Substitutions in a nanobody against a Filimonas tetratricopeptide repeat protein

The starting design was a 125-residue nanobody, modelled with its three CDR loops against a mostly helical surface of a tetratricopeptide repeat-containing protein from Filimonas. The target sequence may be just one domain of that protein. All structures and binding effects here are computed estimates that experiments would have to confirm.

Target: MKNTARFQHAFEAANDNNNHEAAIELYNLEIINDPNNYVAWNNRGISRVQLGIEQENRDLILDGISDFRKALEIADKNSIKGHDNAEANLEWANKILTDFD

Starting nanobody: QVQLQESGGGLVQPGGSLRLSCAASGFRVSWFPIGWFRQAPGKEREFVAASSEFLGSTNYADSVKGRFTISTDNAKNTVYLQMNSLNSGDTAVYYCAASNHPLEISTSPGGYGYWGQGTQVTVSS

A model of the two together, with the target as the first chain:
Amino acid sequence: MKNTARFQHAFEAANDNNNHEAAIELYNLEIINDPNNYVAWNNRGISRVQLGIEQENRDLILDGISDFRKALEIADKNSIKGHDNAEANLEWANKILTDFD
Amino acid sequence: QVQLQESGGGLVQPGGSLRLSCAASGFRVSWFPIGWFRQAPGKEREFVAASSEFLGSTNYADSVKGRFTISTDNAKNTVYLQMNSLNSGDTAVYYCAASNHPLEISTSPGGYGYWGQGTQVTVSS
């Protein structure tokens, strides 16, 4: 998996600064640059769910779920192992969505 | 807004017990790993214990294993830290925190994005 400077800045925004809005914008650009970067899709999904919780915005949680499904699709298409996080994140987000309703 | 509020701190004699509470609002405690950290005067914030209901996992710092127990009451949306056999080394401000990473129990403060304001525990002879 290739890590660009942009990917690293997105990761730091989310994980070091808890700034999910900035992280999402940077992951958007990373996904445009490499739509097959399943880690970027997965990580944007995490930030979208967390931002959705913070803003009480159900649509953001749904957007995050869509990102996890896309990460799984990409990983499955390329026979990539070790993407268990995307499956677990999908389960996690679905539980949150159920509690949200 | 996501909020955490600790309570239950106080003054206790060596060998005594306290139970700390961490009440959450704006999210469910079952959604994230929840950790306890502590900070003594002049020291860095250090890991005490954490658990994740979603992961089914619990982790304790070696210095508190066997003496402290973390537990969760989902109906009250509250995480507890039962502290037994307290000694002077346990004197600190105790913080609860919710993880930045739903699938990891981190022992580093940097792994946590939401923090309470802390509750003072003082163990004095």
């Amino acid at each position: 998996m290739k890590n660009t400077a942009r990917f690293q800045h997105a990761f730091e925004a989310a994980n070091d600064n808890n700034n999910h809005e900035a992280a999402i914008e940077l992951y958007n650009l990373e996904i445009i640059n490499d739509p097959n970067n399943y880690v970027a899709w997965n990580n944007r999904g995490i930030s979208r769910v967390q931002l959705g919780i913070e803003q009480e915005n159900r649509d953001l949680i749904l957007d995050g779920i869509s990102d996890f499904r896309k990460a799984l699709e990409i990983a499955d298409k390329n026979s990539i192992k070790g993407h268990d996080n995307a499956e677990a994140n999908l389960e996690w987000a679905n539980k949150i969505l159920t509690d949200f309703d | 807004q996501v909020q955490l509020q600790e309570s239950g701190g106080g003054l206790v004699q060596p060998g005594g017990s306290l139970r700390l509470s961490c009440a959450a609002s704006g999210f469910r405690v079952s959604w994230f790993p929840i950790g306890w950290f502590r900070q003594a005067p002049g020291k860095e914030r250090e890991f005490v214990a954490a658990s994740s209901e979603f992961l089914g996992s619990t982790n304790y710092a070696d210095s508190v294993k066997g003496r402290f127990t973390i537990s969760t009451d989902n109906a009250k949306n509250t995480v507890y830290l039962q502290m037994n056999s307290l000694n002077s080394g346990d004197t600190a401000v105790y913080y609860c925190a919710a993880s930045n990473h739903p699938l990891e129990i981190s022992t580093s403060p940097g792994g946590y994005g939401y923090w309470g304001q802390g509750t003072q525990v003082t163990v004095s002879s």

Numbering runs sequentially along each chain, without an antibody scheme. In CDR1, W31 lay against target I53, I96 and D99, hydrogen bonding to D99 and, through its backbone, to W92. Binder F32, F54 (CDR2) and P102 (CDR3) also gathered around target W92, with L103 nearby. The rest of the CDR3 contact was more polar, with N100, H101, G113 and Y114 hydrogen bonding along target N15, N18, Q50 and E54. Each trial was compared with the best design so far, called the working design.

Trial 1 made G26D and S30F in CDR1, and the result was expected to be a much weaker binder. G26 had only grazed target I53, and S30 target K95 and D99. The variant could not be placed reliably, and such faint original contacts do not explain the loss.

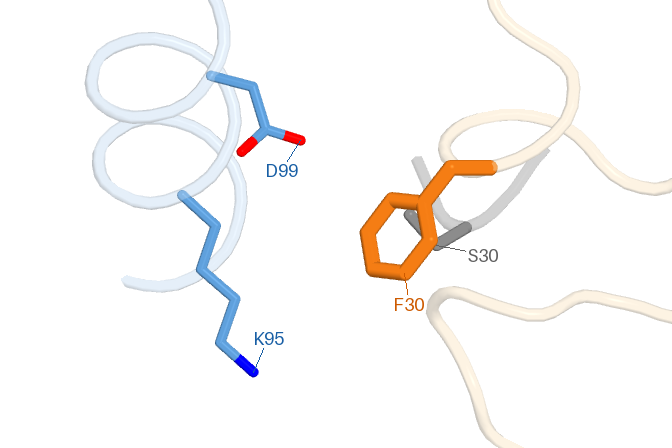
S30F beside target K95 and D99, with the old side chain gray, the new one orange and target residues blue. Dashes in these pictures mark polar contacts in a single prediction; the description keeps to bonds found in a majority of the models.

Trial 2 combined G26M with F54W, for which much weaker binding was expected. F54 had rested against target E91 and W92, and the variant had no dependable pose. The larger indole may fit less well, or CDR1 may need the backbone freedom of glycine, which both trials so far had removed.

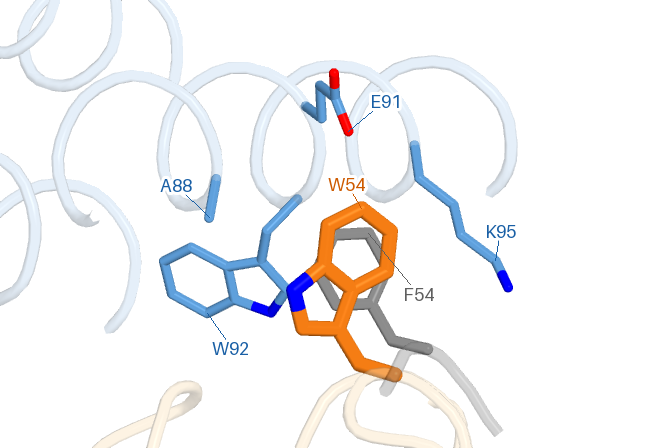
F54W with target A88, E91, W92 and K95.

In trial 3, R28D and F32N in CDR1 gave what was expected to be a far weaker binder. R28 had been just within reach of target D99, while F32 covered Q50, I53 and W92. The new pose was uncertain, but an acid near D99 and a polar amide on a largely nonpolar patch are both plausible liabilities.

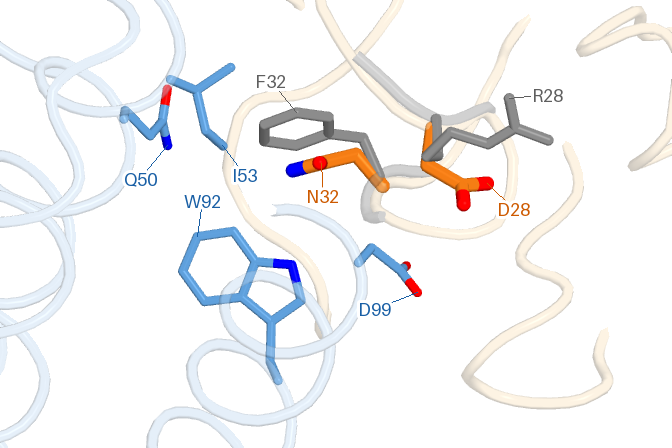
R28D and F32N, laid onto the earlier design's pose, with target Q50, I53, W92 and D99.

Trial 4, S30T with Y114F, was expected to be a weaker binder. Y114 had leaned on target E54 and hydrogen bonded to it. Phenylalanine keeps the ring but lacks the hydroxyl, which suggests a lost bond, although no trustworthy pose emerged and threonine at the peripheral position 30 could have contributed.

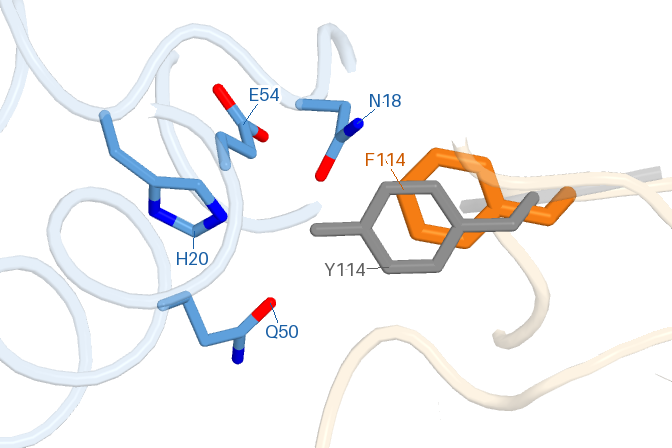
Y114F among target N18, H20, Q50 and E54.

Trial 5 introduced L103Y and Y114S in CDR3, and expected binding fell steeply. L103 had fitted against target N85, A88 and N89, where tyrosine may be too bulky, and serine is probably too short to replace Y114 at E54. The model did not settle on a placement that could support either idea.

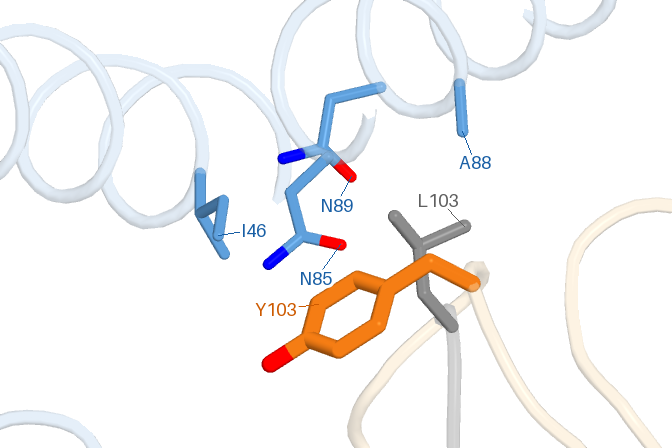
L103Y with target I46, N85, A88 and N89.

Trial 6 paired H101N with G110K in CDR3 and was expected to be a stronger binder. H101 had touched and hydrogen bonded to target N15, whereas N101 only brushed Q50. K110 made light contact with D16 as well as the N15 that glycine had grazed. Attraction between lysine and that acid might have helped, but the contacts do not clearly account for the gain. This became the working design.

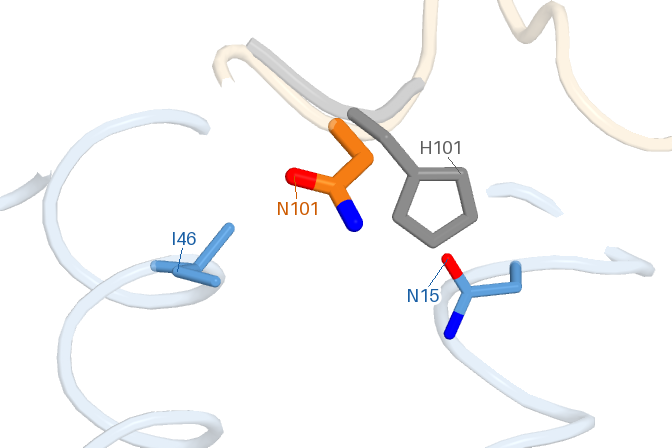
H101N near target N15 and I46.

With S99T and N100Y, trial 7 was expected to bind far more weakly. S99 had been marginally in contact with target Q50. N100 had sat against N15, hydrogen bonding to that residue's backbone and, through its own backbone, to Q50. The variant's position was unresolved, but a large ring seems a poor substitute for a small amide in this polar spot.

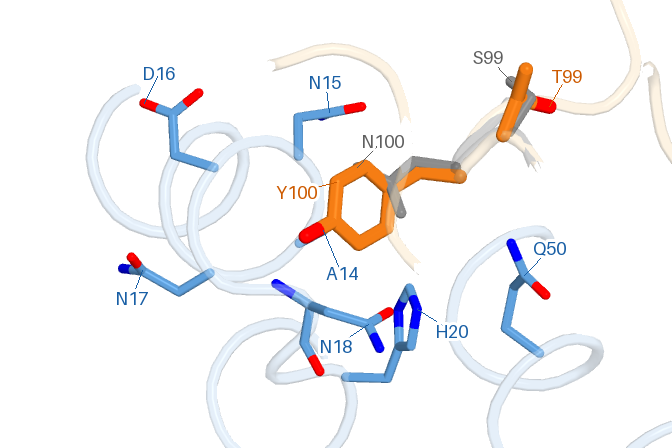
N100Y and S99T with target residues including N15, N18, H20 and Q50.

Trial 8 tried N100D and N101Y, yielding what was expected to be a much weaker binder, with no reliable pose. Aspartate has asparagine's shape but cannot donate a side-chain hydrogen bond, which may matter next to the backbone of target N15. Tyrosine also added bulk where N101 had only skimmed Q50.

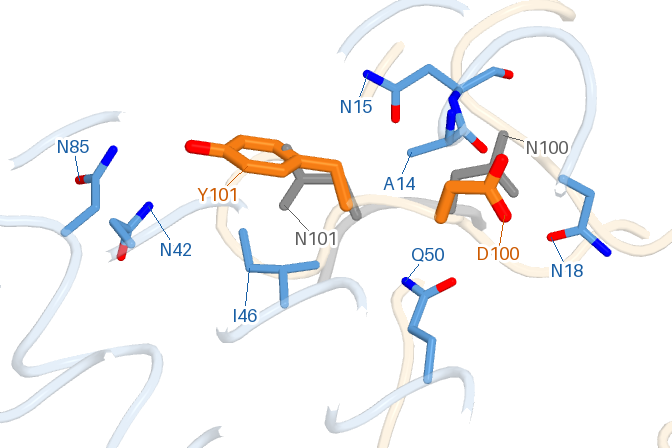
N100D and N101Y with target residues including N15, N18, I46 and Q50.

For trial 9, F32T with G113A, the expectation was a large loss of binding. Threonine offers less nonpolar surface to target Q50, I53 and W92. G113 had hydrogen bonded through its backbone to N18, in a target loop, and even a methyl group might disturb that approach. Both explanations are tentative because the variant could not be positioned with confidence.

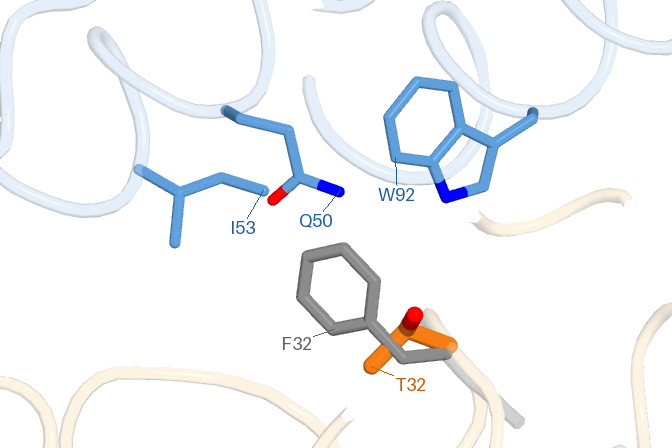
F32T facing target Q50, I53 and W92.

Trial 10 made F32L and I105L, and was expected to be a much stronger binder. L32 touched target Q50, I53 and W92 more lightly than phenylalanine had, and CDR3 position 105 had no consistent target contact before or after. The contacts alone do not explain the gain. Perhaps leucine stayed hydrophobic while leaving its neighbours more room, or L105 altered the loop's shape. Both substitutions joined the working design.

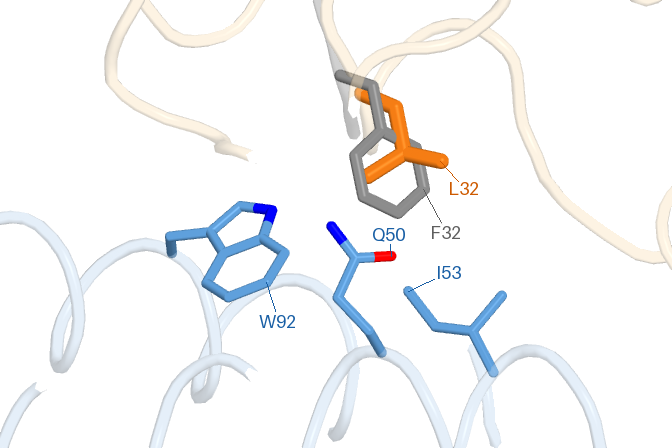
F32L against target Q50, I53 and W92.

Trial 11 brought W31V and P102V, and a far weaker binder was expected. W31 had by now spanned target I53, I96, D99 and F100 while keeping its hydrogen bonds, and P102 had rested on W92. No convincing pose was found. Valine could supply neither tryptophan's broad surface and ring NH nor proline's constraint on the backbone.

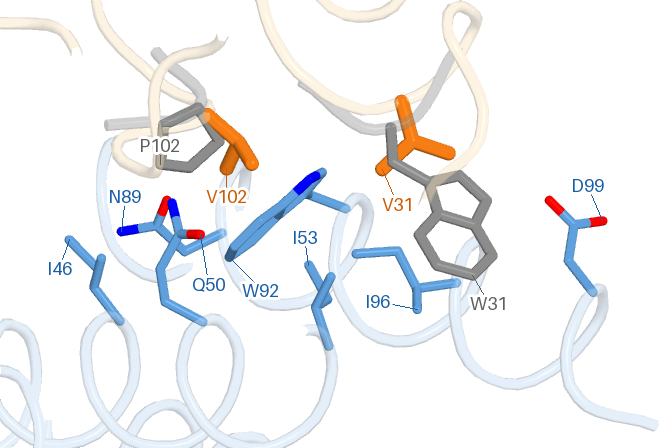
W31V and P102V, laid onto the earlier design's pose, with target residues including I53, W92, I96 and D99.

In trial 12, S99Q and G113H made for a much weaker expected binder. The backbone hydrogen bond that S99 made to target Q50 in the working design disappeared. H113 lay against N18 without glycine's backbone bond, and binder N100 traded its bond to the N15 backbone for bonds to the A14 backbone and N18. The larger side chains seem to have shifted the polar network.

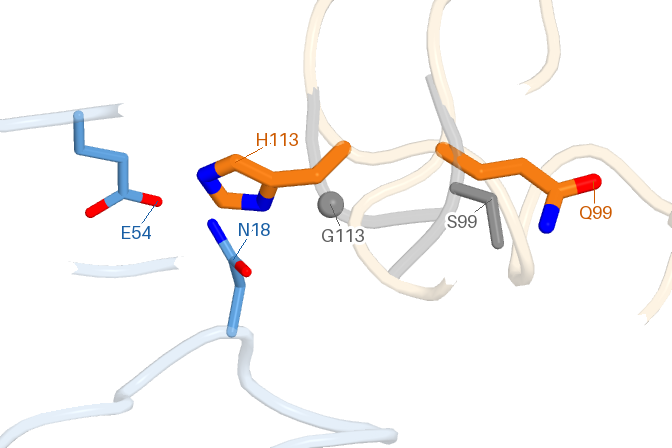
G113H and S99Q with target N18 and E54.

Trial 13 reverted two positions with L32F and K110G, and was expected to be a far weaker binder. F32 again pressed on target Q50, I53 and W92, while G110 lost touch with N15 and D16. Binder W31 came away from target F100, and Y114 from N18. This supports keeping L32 and K110 together, without showing which matters more.

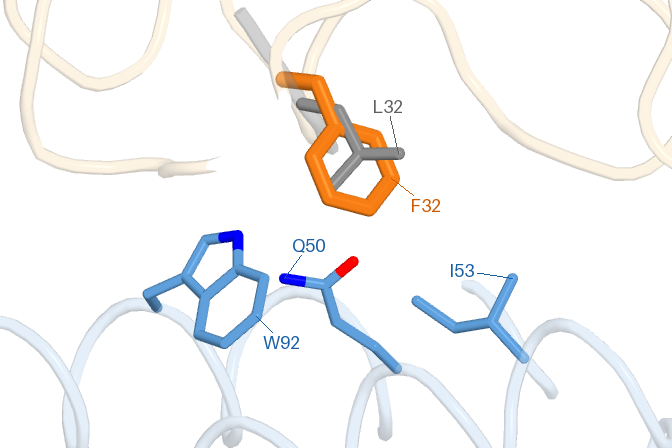
L32F with target Q50, I53 and W92.

Trial 14, F54W with L103D, was expected to bind more weakly. W54 kept phenylalanine's contacts with target E91 and W92. D103 only grazed I46, N85 and N89, giving up leucine's close fit, and binder Y114 no longer rested on E54. Putting a charge in leucine's place is a likely cost, though the tryptophan cannot be cleared.

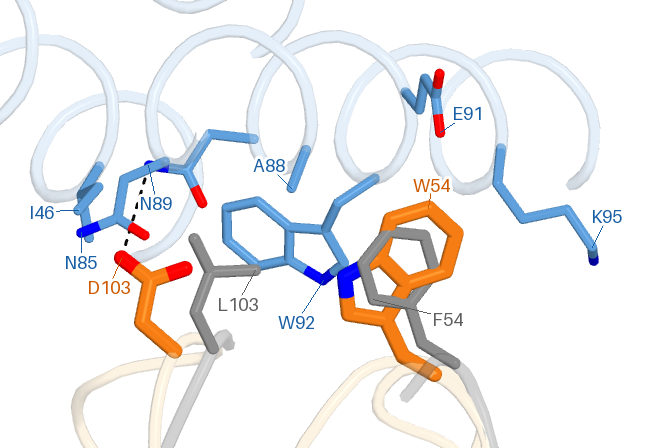
F54W and L103D with target residues including N85, N89, E91 and W92.

Trial 15 placed tyrosines in CDR3 with P102Y and K110Y, and expected binding dropped sharply. Y102 kept contact with target W92 and added hydrogen bonds to N89, and L32 moved closer to I53. However, binder L103 lost its seat on N85, A88 and N89, apparently displaced by the new ring. Y110 stayed loosely near N15 and D16 but carried no positive charge.

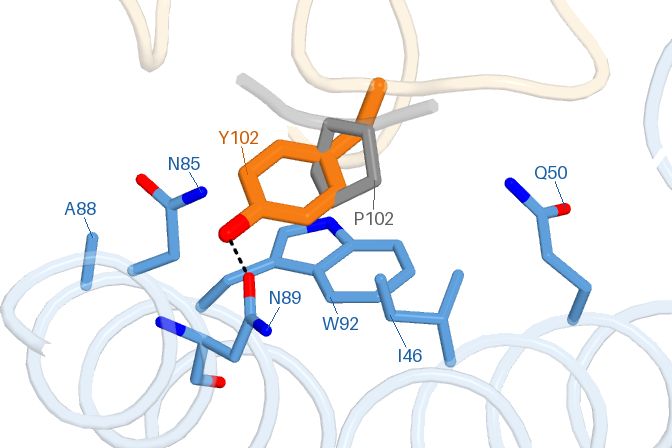
P102Y with target residues including N85, A88, N89 and W92.

The S99T and P102S variant of trial 16 was expected to be a weaker binder. T99 lost the backbone bond to target Q50, and S102 left W92, only brushing I46 and Q50. Binder L103 shifted from N85 to W92, L32 closed on I53, and N100 gained a bond to the A14 backbone. These additions apparently did not make up for the losses.

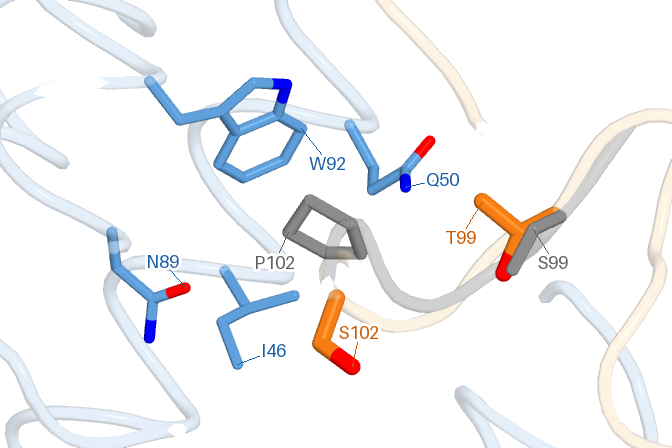
P102S and S99T with target I46, Q50, N89 and W92.

Trial 17 combined L32Y with K110G, giving an expected binder that was much weaker. Y32 lay firmly against target Q50, I53 and W92 and hydrogen bonded to Q50, but G110 lost the contacts with N15 and D16, and Y114 stopped resting on E54. As in trial 13, fuller contact at position 32 did not rescue a design lacking the lysine, and the two effects could not be separated.

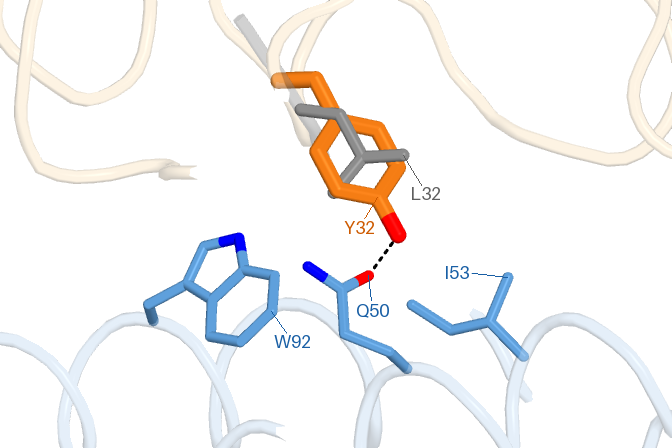
L32Y with target Q50, I53 and W92.

Finally, trial 18 made S30I and G113N and was expected to be a far weaker binder. I30 remained as peripheral to target D99 as serine had been. N113 contacted N18 but lost the backbone bond, while binder N100 exchanged its bond to the N15 backbone for bonds to N18 and H20 and closer contact with Q50. The resemblance to trial 12 suggests that a side chain at 113 pushes this region out of its preferred arrangement.

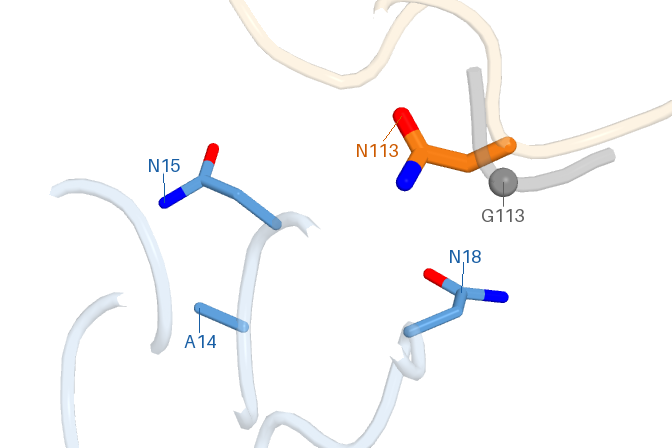
G113N with target A14, N15 and N18.

The best design overall came from trial 10 and carried F32L, H101N, I105L and G110K. It had a confidently predicted interface and was expected to be a much stronger binder than the start.

Final nanobody: QVQLQESGGGLVQPGGSLRLSCAASGFRVSWLPIGWFRQAPGKEREFVAASSEFLGSTNYADSVKGRFTISTDNAKNTVYLQMNSLNSGDTAVYYCAASNNPLELSTSPKGYGYWGQGTQVTVSS

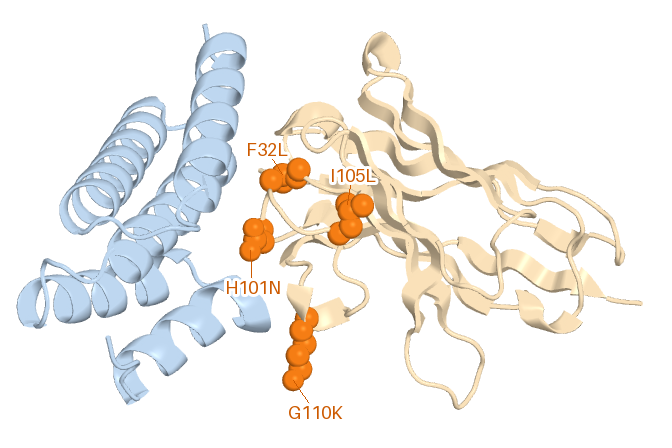
The final complex, with the target pale blue, the binder pale orange and side chains that differ from the start as orange spheres.

Every trial changed two residues, so preferences at single positions are inferences. Around target W92 and the neighbouring helical surface, the predictions favor a broad tryptophan at binder 31, phenylalanine at 54, proline at 102 and a medium-sized hydrophobic leucine at 103. Along target N15, N18, Q50 and E54, they favor small S99, the amide of N100, glycine at 113 and a tyrosine at 114 that can hydrogen bond. They also favor keeping L32, N101, L105 and K110, although these touched the target lightly or not at all.

The predictions argue against shrinking W31, putting acids at 100 or 103, replacing G26 or G113, and crowding CDR3 with extra aromatic rings. Several variants gained hydrogen bonds and were still expected to be weaker binders, so a new contact is best judged alongside what its neighbours lose.